Minibinder variants against a Burkholderia NTF2 fold immunity protein

The target is an NTF2 fold immunity protein from Burkholderia.

Target sequence: MQLPMTGGEMTPTERLTTFIADMLRWETALEAKRRALRGNQNSSVHEQMLTDARDALNQIFTEHLSAKALATKAQSRLDLLPSGRPPEFAQQVLDDTESKVGKTIYIETFNEKGLAQRLRYALVMEHDEPKIDAVYDWRRSTNKWEKQESI

Starting binder: MTKEERKAREKELEKELEDFKSELAAKQKDLRHPGKYSKYAVKALKSSIKNLKDQIEETKKMLREVRA

Co-folded model of the target and the binder:
Amino acid sequence: MQLPMTGGEMTPTERLTTFIADMLRWETALEAKRRALRGNQNSSVHEQMLTDARDALNQIFTEHLSAKALATKAQSRLDLLPSGRPPEFAQQVLDDTESKVGKTIYIETFNEKGLAQRLRYALVMEHDEPKIDAVYDWRRSTNKWEKQESI
Amino acid sequence: MTKEERKAREKELEKELEDFKSELAAKQKDLRHPGKYSKYAVKALKSSIKNLKDQIEETKKMLREVRA
């Protein structure tokens, strides 16, 4: 086993894999809490649940996203706090799809049960660390990758 | 394509169409109360709705072709 050195030993694939695992955990925990509170009319309990979920999501985003994505694309998910079944982040990272175009690294994921089955993440290096900058989904209607407004 | 393959493709497209419609309805429901959300969330909802409508129309086209 080899331990990574502090401050930049994470690969782009490891960044993406960790991000997706964190998001899946966040999403499924929130969905479970929403189901447990269904029918509960105490508004402060619901507000606390959302506050906790938003704080946790913000920590995930701060760790994994580029500064640009955090300031823009992350904001809509922090507002909406979406969860559901099946989970959006039950994605398999496709290791053999990594490519580099200019300074941007692209890696694809697949979610057989997802509405957007094929995704492509764009990662950029910030201070020698790979960070997630954008995500694209494959649109059958146009036969091309279209950038999502949210991460 | 065999008749079995065509029937399987039709069933797959019908499932996809239902899923797109269900997601569209959920996002339209969210947009009925836009004051609950920031301008960023509203923009993302509107973009998703447009994309879902496009996907629904494309899936309907594919179904017509499979059934012909």

All structures and binding outcomes here are computational predictions, and none comes from an experiment.

Step 1 changes Tyr37 to Glu and Glu58 to His, and the variant is predicted to be less able to bind the target. In the baseline (the best design so far), loop residue Tyr37 rests on target Leu80, and Glu58 in helix 2 meets target Ser141. The variant cannot be placed reliably. A carboxylate probably suits leucine poorly, but either edit could be responsible.

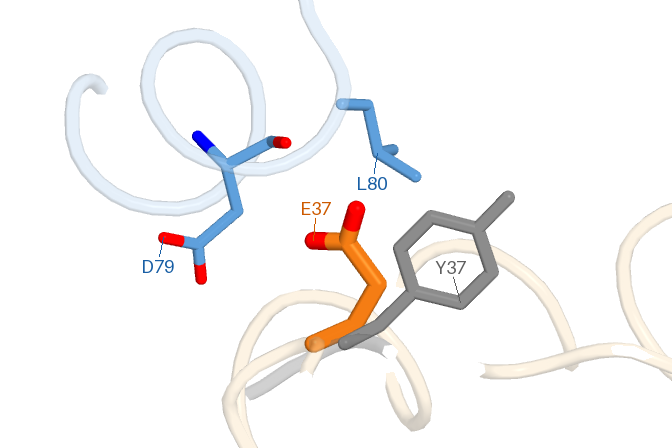
Tyr37 to Glu overlaid on the baseline pose, with the old side chain gray, the new one orange, and target Asp79 and Leu80 blue. Only one of the repeated predictions is pictured each time, with dashes for its possible hydrogen bonds; the text counts only contacts that most of the models share.

Step 2, Glu58 to Ile alone, gives a poorer predicted binder than the baseline. A hydrocarbon replaces the polar side chain beside target Ser141, but with no dependable model of the complex, the cause stays open.

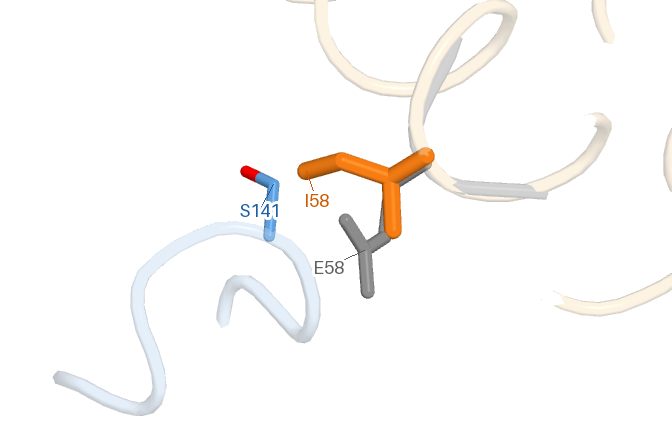
Glu58 to Ile overlaid on the baseline pose, beside target Ser141.

Step 3, Ala44 to Asp, makes the design far superior to the baseline in computed binding. Alanine at this helix 2 position only grazes target Ser76 and Glu149. Aspartate sits against both and hydrogen bonds to target Ser76 and Ser150. Serine hydroxyls are good partners for a short carboxylate, which likely explains the gain despite the nearby glutamate. Asp44 is carried forward.

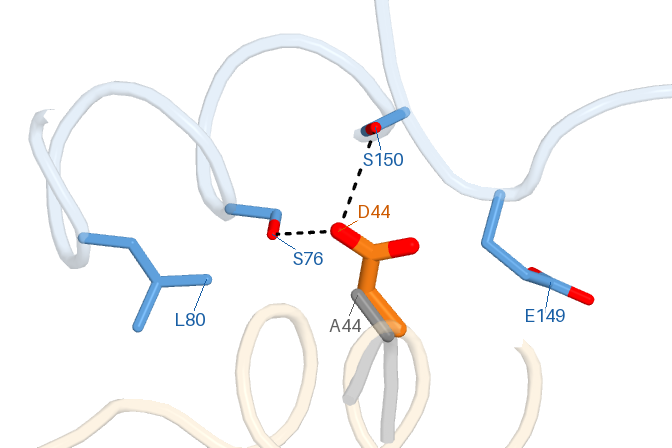
Ala44 to Asp, with target Ser76, Leu80, Glu149 and Ser150.

Step 4 combines Asp19 to Val with Met62 to Trp, and is predicted to weaken the interaction greatly. In helix 1, Val19 leans on target Leu115, which aspartate hardly reaches. In helix 2, however, Trp62 gives up methionine's contact with target Arg140, and binder Thr59 loses its hydrogen bond to that arginine. The bulky ring may fit badly, though neither edit is tested alone.

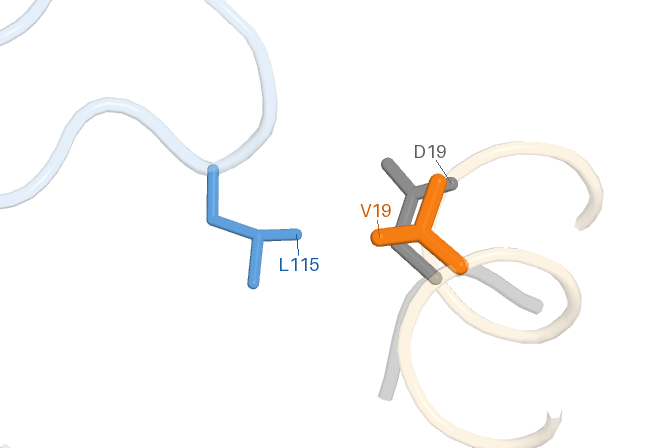
Asp19 to Val beside target Leu115.

Step 5 repeats Glu58 to Ile, now with Asp44 present, and the modelled interaction suffers badly. Glu58 still touches target Ser141 in the baseline, and the variant again finds no convincing placement. Asp44 does not make this edit tolerable.

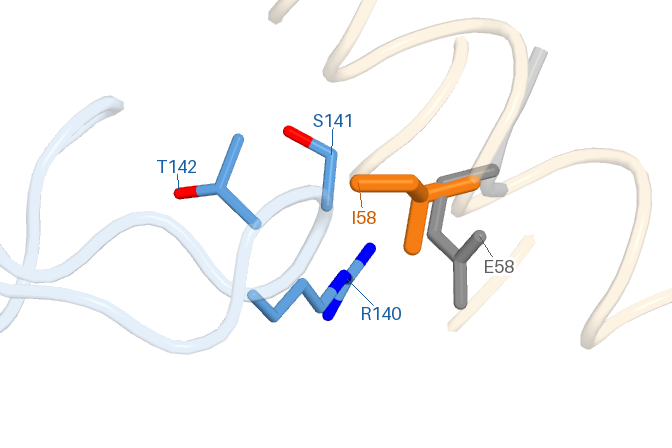
Glu58 to Ile overlaid on the baseline pose, near target Arg140, Ser141 and Thr142.

Step 6, Glu23 to Tyr with Thr59 to Glu, is roughly neutral for predicted binding. Tyr23 in helix 1 keeps the contact with target Leu115, reaches Gly84 and hydrogen bonds to the backbone of Pro86, which binder Asp19 now also touches. Glu59 loses threonine's hydrogen bond to target Arg140. Binder Glu16 loses its salt bridge there too, and Glu58 leaves target Ser141. Gains and losses seem to cancel, and the baseline stays.

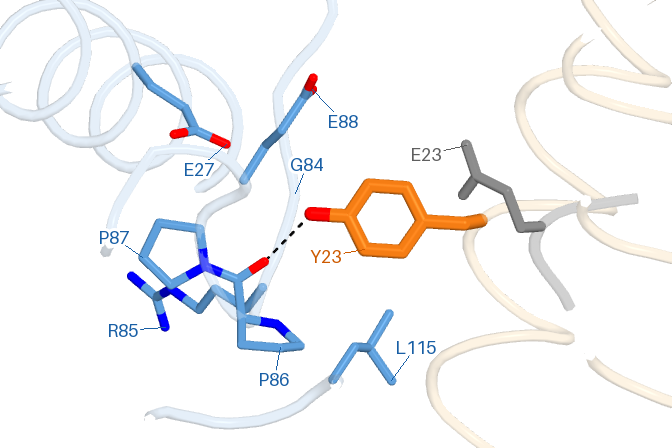
Glu23 to Tyr, with target residues including Gly84, Pro86 and Leu115.

Step 7 changes Asp30 to Lys and Tyr40 to Ala, which is expected to leave the binder much less able to bind. Asp30 in helix 1 only brushes target Leu80, whereas Tyr40 in helix 2 lies across target Thr72 and Gln75. The variant has no trustworthy pose. Losing the ring's broad surface is the likelier cause, but the charge reversal may contribute.

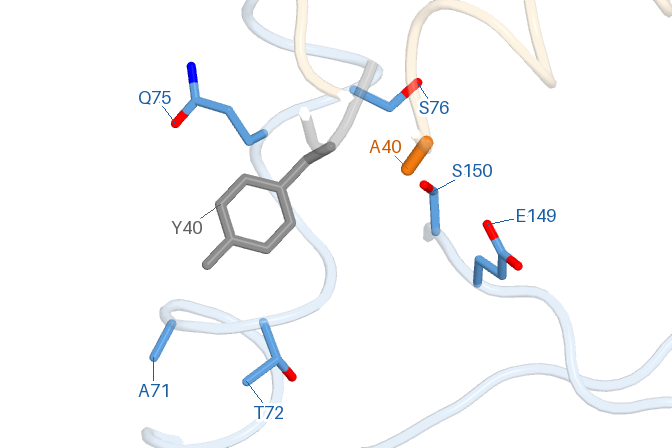
Tyr40 to Ala, with target residues including Thr72 and Gln75.

Step 8, Thr59 to Glu alone, gives a far poorer predicted binder than the baseline. The hydroxyl that bonds to target Arg140 is gone, and the complex becomes uncertain. An opposite charge near an arginine is evidently no guarantee of a salt bridge. The comparison also suggests that Tyr23 compensates for this edit in step 6.

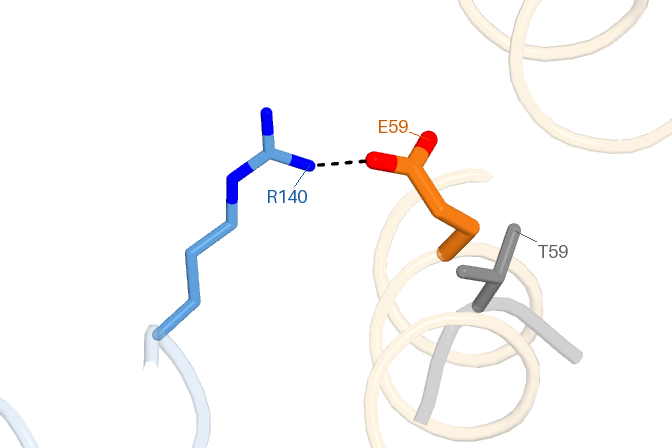
Thr59 to Glu beside target Arg140.

Step 9, Thr59 to Gln, is far inferior to the baseline in computed binding. Glutamine is neutral and can hydrogen bond, yet no reliable pose emerges. Since glutamate also fails, threonine's short reach may be what suits target Arg140 in this baseline.

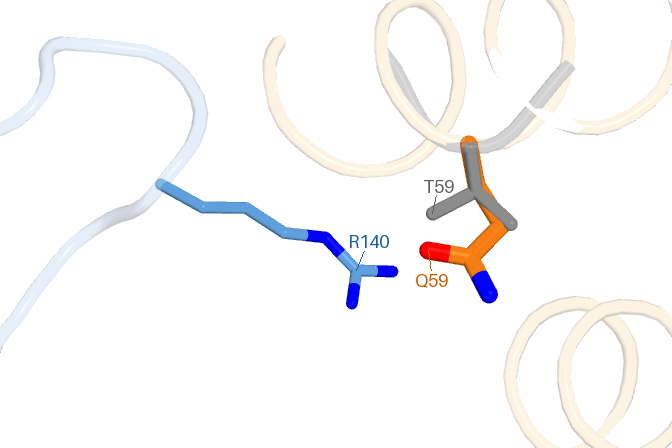
Thr59 to Gln overlaid on the baseline pose, beside target Arg140.

Step 10 pairs Asp44 to Tyr with Asp54 to Thr, and sharply weakens the predicted interaction. Asp54 in helix 2 scarcely meets target Ser141, while Asp44 bonds to target Ser76 and Ser150. A large ring probably cannot reproduce those bonds, although the variant's placement is unresolved and the edits are not separated.

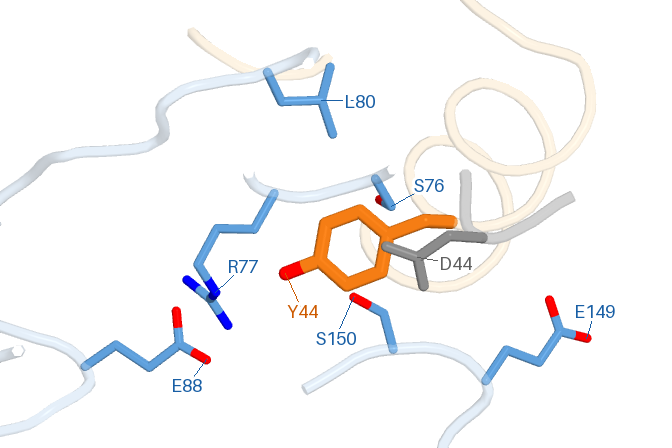
Asp44 to Tyr, with target residues including Ser76, Glu149 and Ser150.

Step 11 changes Arg9 to Tyr, and the modelled interaction suffers heavily. Arg9 in helix 1 sits near target Arg140, so the edit removes an apparent repulsion between like charges, and tyrosine makes no lasting target contact. The contacts do not explain this loss.

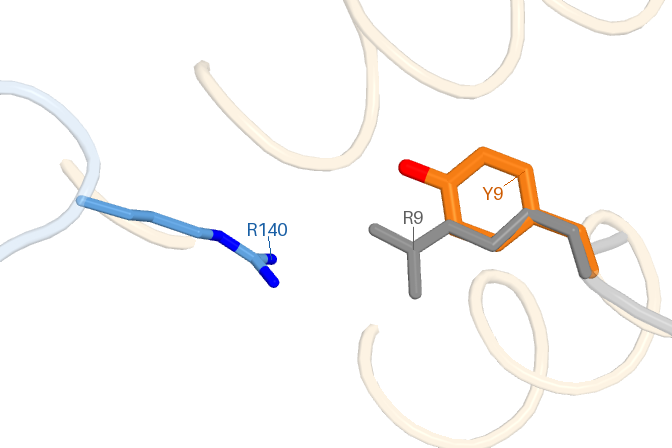
Arg9 to Tyr, with target Arg140.

Step 12, Glu16 to Ile with Glu58 to Ile, helps predicted binding. In helix 1, position 16 trades its salt bridge with target Arg140 for contact with Gly114 and Leu115. Position 58 shifts from target Ser141 to Leu115, and binder Met62 joins it. Meanwhile binder Glu23 leaves that leucine, Thr59 loses its bond to target Arg140, and Arg9 is no longer close to that arginine.

Ile58 alone fares very badly on this same baseline, so its outcome depends on Ile16, which is never tested alone. Plausibly the isoleucines form a shared hydrophobic patch around target Leu115. Both are carried forward.

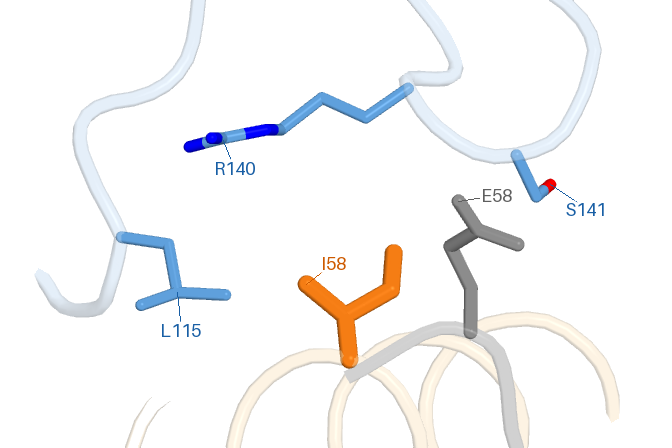
Glu58 to Ile, with target Leu115, Arg140 and Ser141.

Step 13 changes Lys43 to Arg and Leu45 to Lys, and the variant is predicted to be far less able to bind. In the baseline's helix 2, Lys43 forms a salt bridge with target Glu149 and Leu45 nestles against target Leu80. No clear binding mode remains. Arginine preserves the charge, so suspicion falls mainly on putting lysine into a hydrophobic contact, though that is unproven.

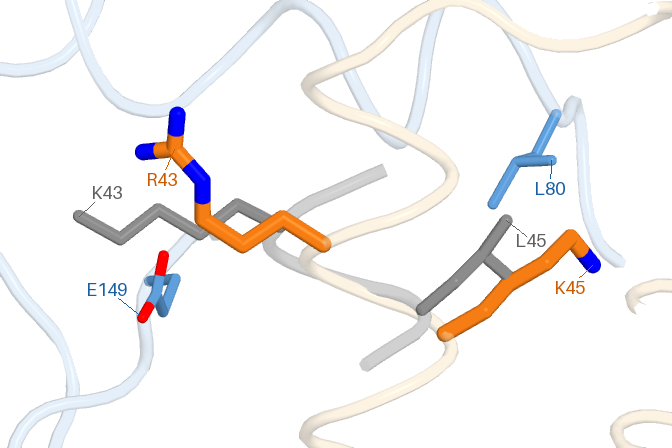
Lys43 to Arg and Leu45 to Lys, with target Leu80 and Glu149.

Step 14, Gln55 to Asp, gives a better predicted binder than the baseline. Glutamine in helix 2 only skims target Leu115, while aspartate forms a salt bridge with target Arg139. Binder Asp54 now pairs with that arginine too, and Asn51 exchanges its hydrogen bond there for one involving backbone. Binder Ile58 gains target Ser141 as Met62 leaves Leu115. Gathering acidic groups around the arginine probably drives the improvement. Asp55 is carried forward.

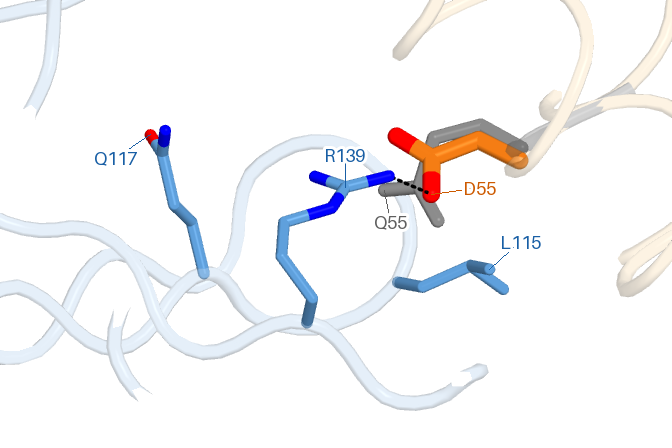
Gln55 to Asp, with target Leu115, Gln117 and Arg139.

Step 15, Tyr37 to Gln, is about on par with the baseline in computed binding. Glutamine rests on target Leu80 as tyrosine does, and binder Met62 regains target Leu115. This loop contact apparently needs no aromatic ring. The baseline keeps Tyr37.

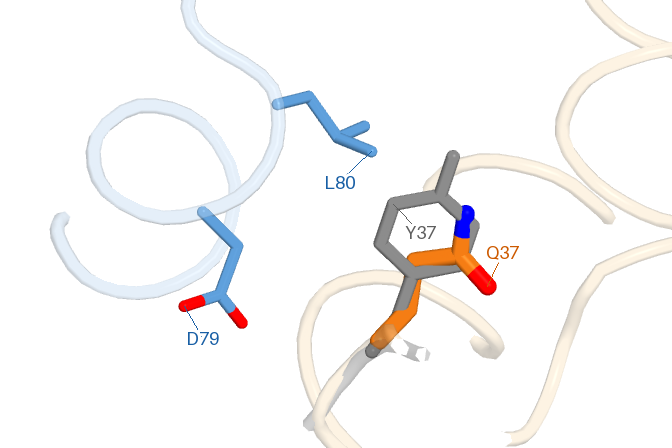
Tyr37 to Gln beside target Asp79 and Leu80.

Step 16 combines Ser38 to Asn with Ala41 to Leu, and is predicted to weaken the interaction. In the loop, Asn38 still hydrogen bonds to target Asp79, but the backbone bond seen with serine disappears. In helix 2, Leu41 keeps target Ser76 and Leu80 but loses Asp79, and binder Tyr37 and Leu45 both come off Leu80. The larger leucine may push its neighbors away, though Asn38 could share the blame. Neither edit is kept.

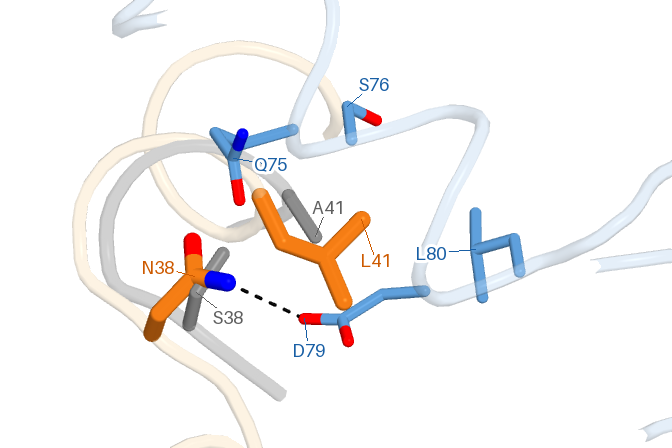
Ala41 to Leu and Ser38 to Asn, with target Gln75, Ser76, Asp79 and Leu80.

The best design overall comes from step 14 and is predicted to bind far better than the start. It carries Glu16 to Ile, Ala44 to Asp, Gln55 to Asp and Glu58 to Ile.

Final binder: MTKEERKAREKELEKILEDFKSELAAKQKDLRHPGKYSKYAVKDLKSSIKNLKDDIEITKKMLREVRA

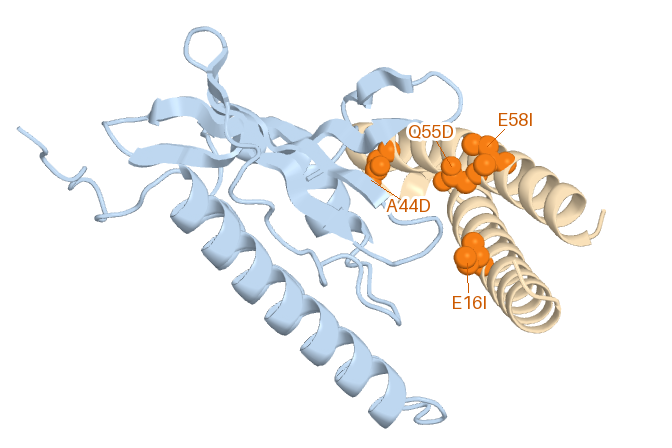
The final complex, with the target pale blue, the binder pale orange, and side chains that differ from the start as orange spheres.

Along the target's helical surface, the predictions favor a short acid at binder position 44 for target Ser76 and Ser150. Around it they favor keeping the binder's Tyr40 ring against Thr72 and Gln75, its Ser38 bonded to Asp79, and its small Ala41 and hydrophobic Leu45 against Leu80. Support for these neighbors comes from paired edits, so it is less direct. Position 37 accepts tyrosine or glutamine.

Around target Leu115, the predictions favor a hydrophobic group of binder Ile16, Phe20 and Ile58. The target's charged residues take opposite charges: binder Asp54 and Asp55, supported by Asn51, meet Arg139, while binder Lys43 and Lys50 meet Glu149 and Glu146 respectively.

In the backgrounds tried, the predictions disfavor Ile58 without Ile16, a lone change to glutamate or glutamine at 59, and tyrosine at 9. More tentatively, they argue against bulk at 41, 44 or 62 and a charge at 45.